# Shaping a nanobody against a thioesterase domain

The target is a thioesterase domain-containing protein from Pseudomonadota. The binding site spans a helix, a proline-rich loop leading into a strand, and a neighbouring patch formed by the early part of the chain.

Target sequence: MPETPEGFAPLNRTSPYLALVGPLFQKARPGRTLQVGMRIEARHANHAGAAHIGILCLLADIAMGYATALSTEPPTPVGTVNLSLDFVSTAKVGDWIESEVEVVRVGRRLAFASCYLLVEGRRVARASTALNVVAQT

Starting nanobody sequence: EVQLVESGGGLVQPGRSLTLSCAASGFTIDFIWMGWYRQAPGKQRELVAAIFGGRTNYADSVKGRFTISRDNAKNSIYLQMNSLRPEDTALYYCAAIDAFHGDRIEYWGQGTQVTVSS

All structures and binding effects described here are computed predictions rather than measurements. Numbering is sequential along each chain and follows no antibody scheme.

The nanobody starts with all three binding loops engaged. CDR1 meets the target around Gln26 and Glu73, CDR2 rests against target Leu70, and CDR3 reaches target Arg13, the helix around Tyr66, and the stretch from Pro74 to Val78.

## Around the proline-rich loop

What does tyrosine in place of the nanobody's Trp33 do? This CDR1 tryptophan hydrogen-bonds to target Glu73 and lies against Glu73, Pro74 and Pro75. The replacement is predicted to be deleterious, so the starting design stays. No reliable pose emerges, but the smaller ring may be unable to cover the prolines while reaching the glutamate.

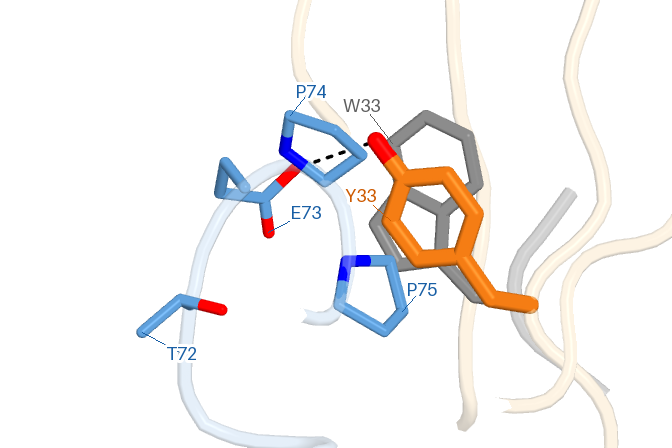
Tyrosine in place of Trp33, with the old side chain gray, the new one orange, and target Thr72, Glu73, Pro74 and Pro75 blue. Here and below, any dashes link polar atoms that lie close in one sampled model; the text counts only contacts that most of the models share.

How does serine in place of Ala99 fare in CDR3? The alanine nestles against target Pro75, Thr76 and Pro77. The modelled interaction gets much weaker, and alanine is kept. The serine's position is uncertain, though a hydroxyl would plausibly be costly to bury against this largely nonpolar surface.

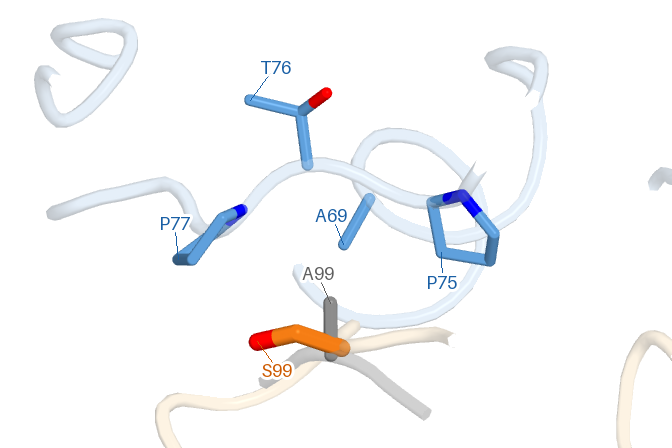
Serine in place of Ala99, overlaid on the earlier design's pose beside target Ala69, Pro75, Thr76 and Pro77.

What about arginine in place of the nanobody's Trp33, whose ring contacts target Glu73, Pro74 and Pro75? This design is predicted to be strongly deleterious and is set aside. Its binding geometry is unresolved. Arginine could in principle pair with the glutamate, but this result and the tyrosine result suggest that the site prefers tryptophan's broad, rigid ring.

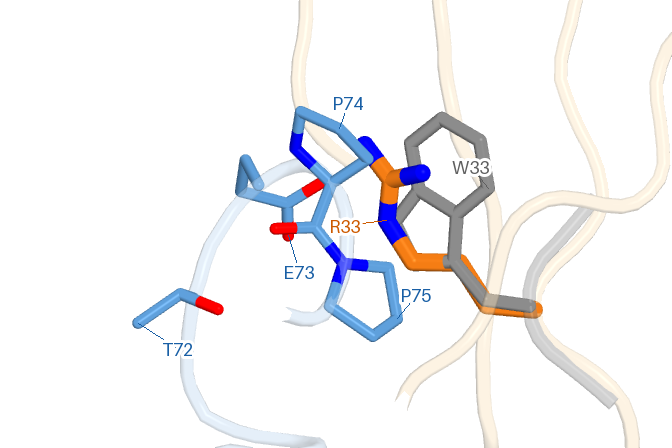
Arginine in place of Trp33, overlaid on the earlier design's pose beside target Thr72 to Pro75.

## CDR3 and its surroundings

What follows from tyrosine in place of Asp103 together with threonine in place of Ile105? In CDR3, the aspartate only grazes target Pro77, and the isoleucine has no lasting target contact. The pair is predicted to be beneficial and gives the best design so far.

The new side chains touch the target no more than the old ones. Elsewhere, nanobody Phe52 gains contact with target Leu34 and nanobody Phe100 with target Gly65, while nanobody His101 loses target Asp61 and Gly65. The loop may settle differently, but neither replacement can be credited alone.

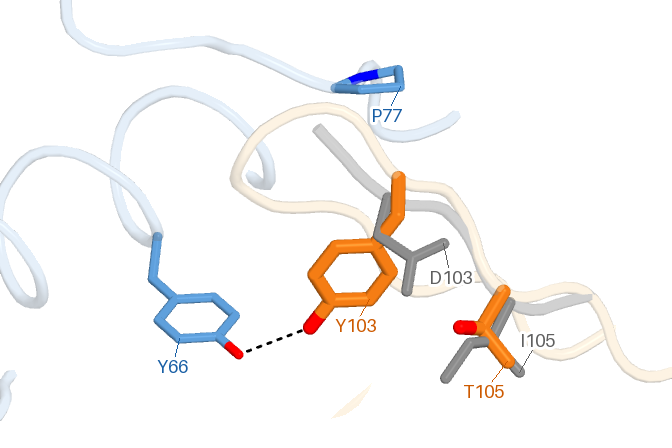
Tyrosine in place of Asp103 and threonine in place of Ile105, with target Tyr66 and Pro77.

With that pair carried forward, what does lysine in place of Ala50 do? This CDR2 alanine lies just within reach of target Glu73. The modelled interaction becomes far weaker, so alanine remains. There is no dependable pose to inspect; a long, charged side chain may simply lack room here, despite the nearby opposite charge.

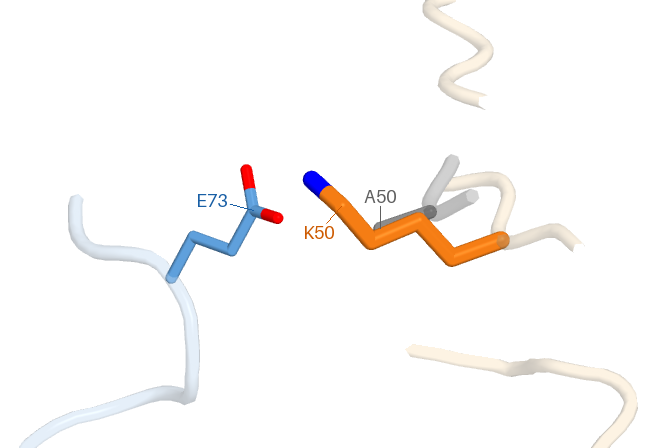
Lysine in place of Ala50, with target Glu73.

How does CDR3 respond to isoleucine in place of Phe100 plus tyrosine in place of Arg104? The phenylalanine sits against target Ile62, Gly65 and Tyr66, while the arginine touches target Pro77 and hydrogen-bonds to Gln136. The predicted effect is strongly deleterious, and neither replacement is kept.

Ile100 meets target Arg13 and Tyr66, and Tyr104 keeps Pro77 but loses Gln136. Nanobody His101 regains target Gly65, yet nanobody Ala99 loses target Thr76 and Pro77, and nanobody Phe31 loses its backbone hydrogen bond to target Arg13. The disturbance seems to spread across the interface, and either replacement could be responsible.

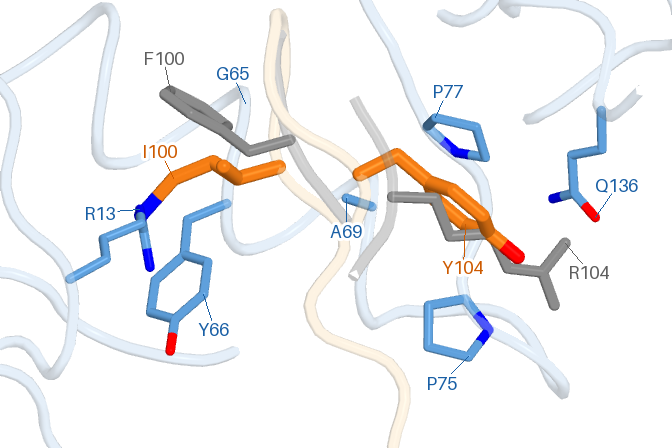
Isoleucine in place of Phe100 and tyrosine in place of Arg104, with target residues including Arg13, Tyr66, Pro77 and Gln136.

What happens with tryptophan in place of the nanobody's Asp98? The aspartate forms a salt bridge with target Arg13. The modelled interaction gets much weaker, and aspartate stays. The variant cannot be placed with confidence, but losing the charge pair and adding a bulky ring are both plausible causes.

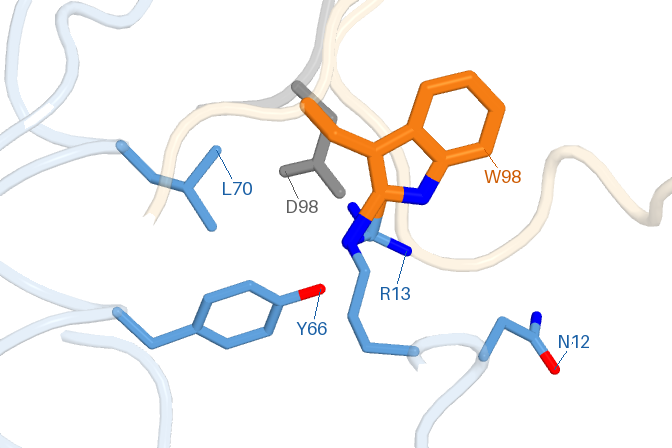
Tryptophan in place of Asp98, with target Asn12, Arg13, Tyr66 and Leu70.

What comes of serine in place of His101 and valine in place of Gly102? Both original CDR3 residues form backbone hydrogen bonds with the backbone of target Val78. Together the replacements are predicted to be strongly deleterious, and both are dropped. No trustworthy pose results. Side chains influence backbone shape, so the pair may upset the alignment with Val78, although their separate effects are unknown.

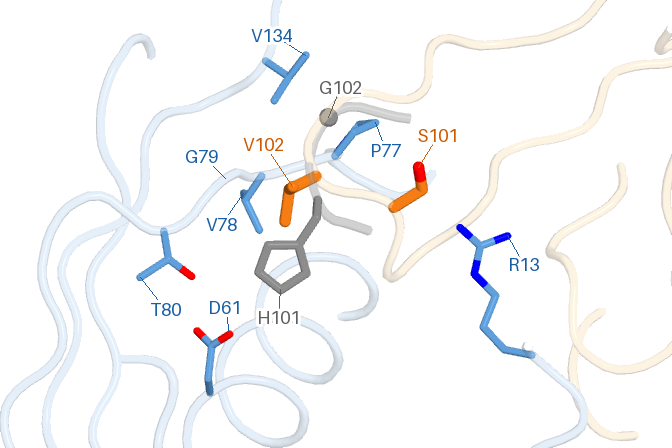
Serine in place of His101 and valine in place of Gly102, with target residues including Asp61, Val78, Gly79 and Thr80.

## The flanks of the interface

What does phenylalanine in place of the nanobody's Tyr103 change? The tyrosine only brushes target Pro77. The replacement is predicted to be neutral, so tyrosine is retained. Phenylalanine makes the same glancing contact, suggesting that the hydroxyl contributes little in this design.

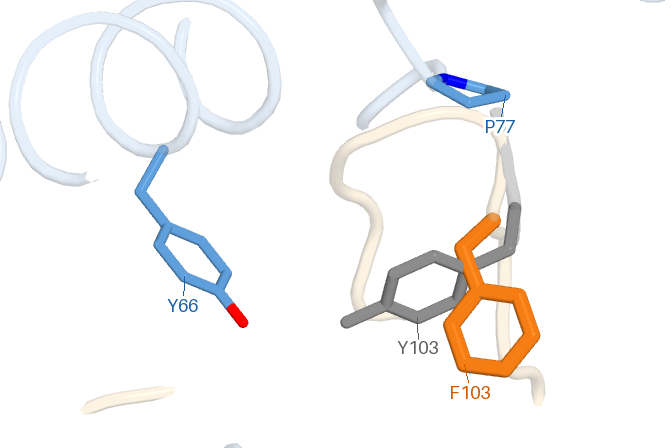
Phenylalanine in place of Tyr103, with target Tyr66 and Pro77.

How does alanine in place of Phe31 affect CDR1? The phenylalanine contacts target Ala9, Gln26, Lys27 and Ala28, and its backbone hydrogen-bonds to target Arg13. The modelled interaction is about as strong as before, and Phe31 stays.

Alanine keeps only Gln26, and nanobody Arg104 loses target Pro77. However, nanobody Thr28 gains hydrogen bonds to target Asn12, and nanobody Phe52 reaches target Ala28. These new contacts may offset the missing ring.

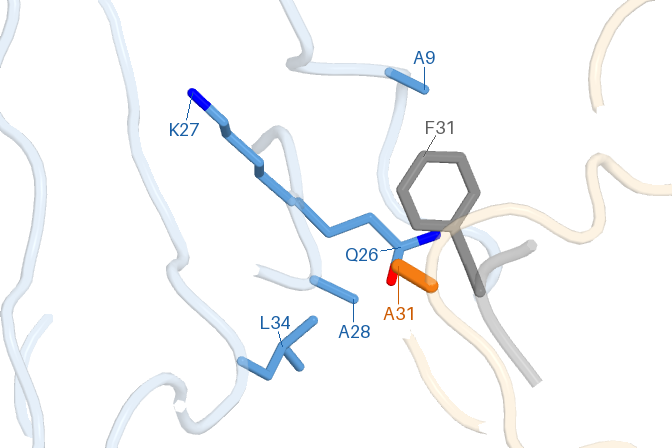
Alanine in place of Phe31, with target Ala9, Gln26, Lys27, Ala28 and Leu34.

## Between the helix and the strand

What is the effect of isoleucine in place of the nanobody's His101? In the best design so far, the histidine pairs with target Val78 through its backbone. The prediction is neutral, and histidine remains. Isoleucine rests against Val78 without that hydrogen bond, while nanobody Phe52 picks up target Thr33. Nonpolar contact may compensate for the lost bond.

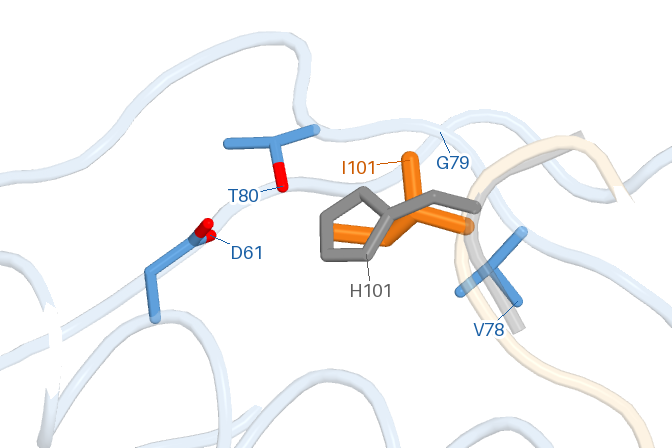
Isoleucine in place of His101, with target Asp61, Val78, Gly79 and Thr80.

What about methionine in place of the nanobody's Ala99, which sits against target Pro75, Thr76 and Pro77? The modelled interaction is far weaker, so alanine is again kept. Methionine's contacts cannot be assigned reliably. Taken with the serine result, this suggests a tight space suited to a side chain that is both small and nonpolar.

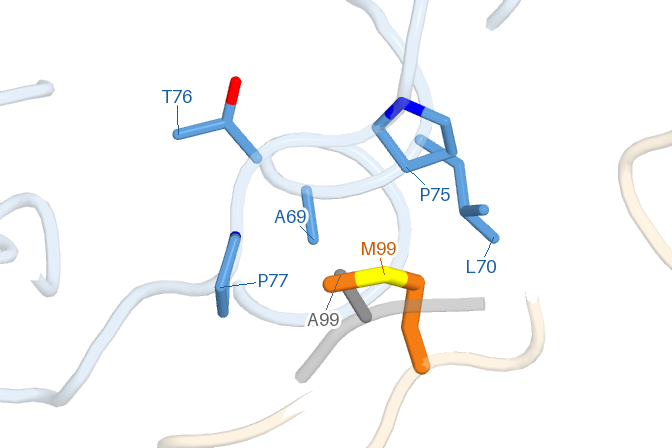
Methionine in place of Ala99, with target Ala69, Leu70, Pro75, Thr76 and Pro77.

How does glycine in place of the nanobody's Phe100 fare? The ring lies on the target helix at Ile62, Gly65 and Tyr66. The replacement is predicted to be beneficial, and this becomes the best design so far.

Gly100 forms a hydrogen bond from backbone to backbone with target Val78, and nanobody His101 now lies against target Asp61, Ile62 and Gly65. Removing the side chain probably lets the loop approach the strand while histidine takes over the helix. The branched isoleucine in the earlier paired design would not offer that freedom.

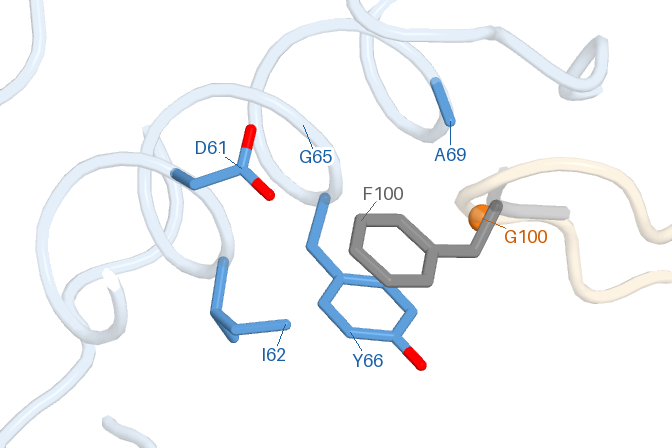
Glycine in place of Phe100, with target Asp61, Ile62, Gly65, Tyr66 and Ala69.

With Gly100 carried forward, what does tyrosine in place of the nanobody's Gly102 do? This glycine also hydrogen-bonds to the backbone of target Val78. The modelled interaction is essentially unchanged, and glycine stays. Tyrosine preserves the bond and adds contacts with target Gly79 and Val134. There appears to be room for a ring, though the contacts do not explain why it brings no gain.

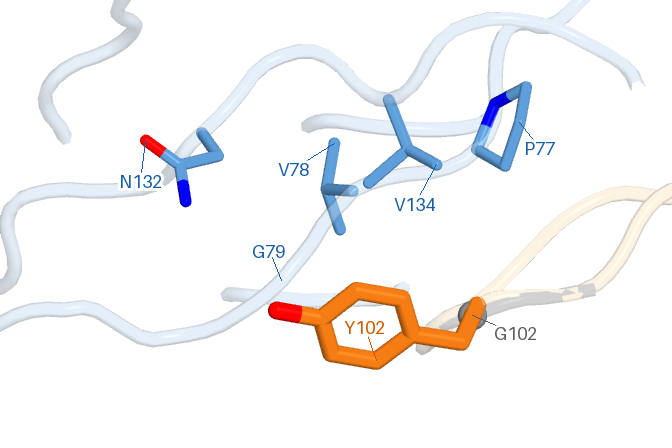
Tyrosine in place of Gly102, with target Pro77, Val78, Gly79, Asn132 and Val134.

## The target surface from Glu73 to Pro75

What results from leucine in place of Ile97 in CDR3? The isoleucine currently leans on target Pro75. This replacement is predicted to be deleterious and is not kept. Leucine touches target Pro74 instead, and nanobody Arg104 loses its hydrogen bond to target Gln136. Since leucine and isoleucine are the same size, the position of the branch probably matters to how the loop sits.

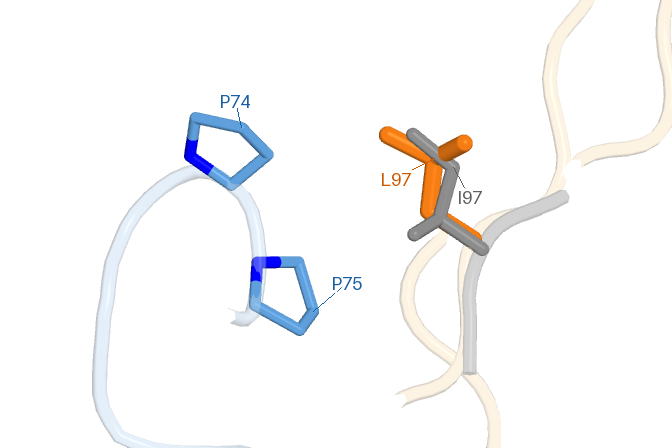
Leucine in place of Ile97, with target Pro74 and Pro75.

What does tyrosine in place of Asn57 do in CDR2? The asparagine makes only marginal contact with target Glu73. The modelled interaction gets stronger, and the replacement is kept. Tyrosine lies against Glu73, as does Leu47 of the nanobody framework now. The larger side chain likely helps enclose the glutamate.

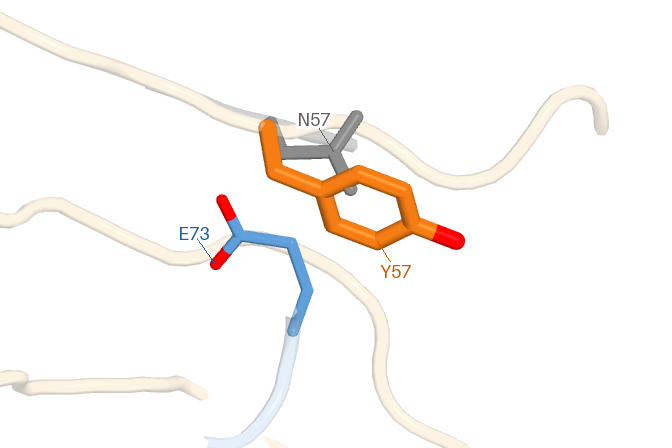
Tyrosine in place of Asn57, with target Glu73.

## The whole interface

The best design overall has tyrosine in place of Asn57, glycine in place of Phe100, tyrosine in place of Asp103 and threonine in place of Ile105. Its modelled interaction is much stronger than the starting design's, and its interface is predicted with confidence.

Final nanobody sequence: EVQLVESGGGLVQPGRSLTLSCAASGFTIDFIWMGWYRQAPGKQRELVAAIFGGRTYYADSVKGRFTISRDNAKNSIYLQMNSLRPEDTALYYCAAIDAGHGYRTEYWGQGTQVTVSS

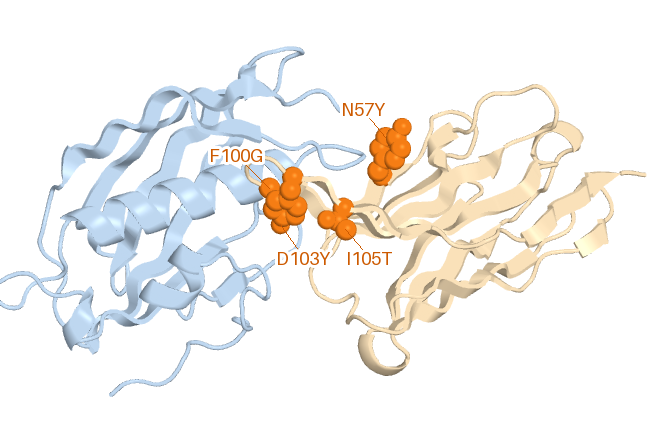
The whole final complex, with the target pale blue, the nanobody pale orange, and side chains that differ from the start as orange spheres.

The predictions favor a binder that fits closely around the target's proline-rich loop, with tryptophan at nanobody position 33, isoleucine at 97 and a small, nonpolar alanine at 99. They also favor tyrosine at 57 beside target Glu73, which in the final model forms a salt bridge with nanobody Arg55. Aspartate at 98 supplies the opposite charge for target Arg13.

Along the target strand, the predictions favor backbone pairing with Val78, helped by glycine at nanobody position 100. In the final model, nanobody His101 covers the helix and hydrogen-bonds to target Thr80, nanobody Tyr103 hydrogen-bonds to target Tyr66, and nanobody Arg104 rests on target Pro77 and Gln136. Some positions allow latitude: alanine at 31, isoleucine at 101, tyrosine at 102 and phenylalanine at 103 are each predicted to be neutral in the designs that test them.

The predictions disfavor tyrosine or arginine at nanobody position 33, lysine at 50, leucine at 97, tryptophan at 98, and added polarity or bulk at 99. They also disfavor Ile100 with Tyr104, and Ser101 with Val102, though that evidence applies only to the pairs. Across this site, they favor precise fit and backbone alignment over side-chain size alone.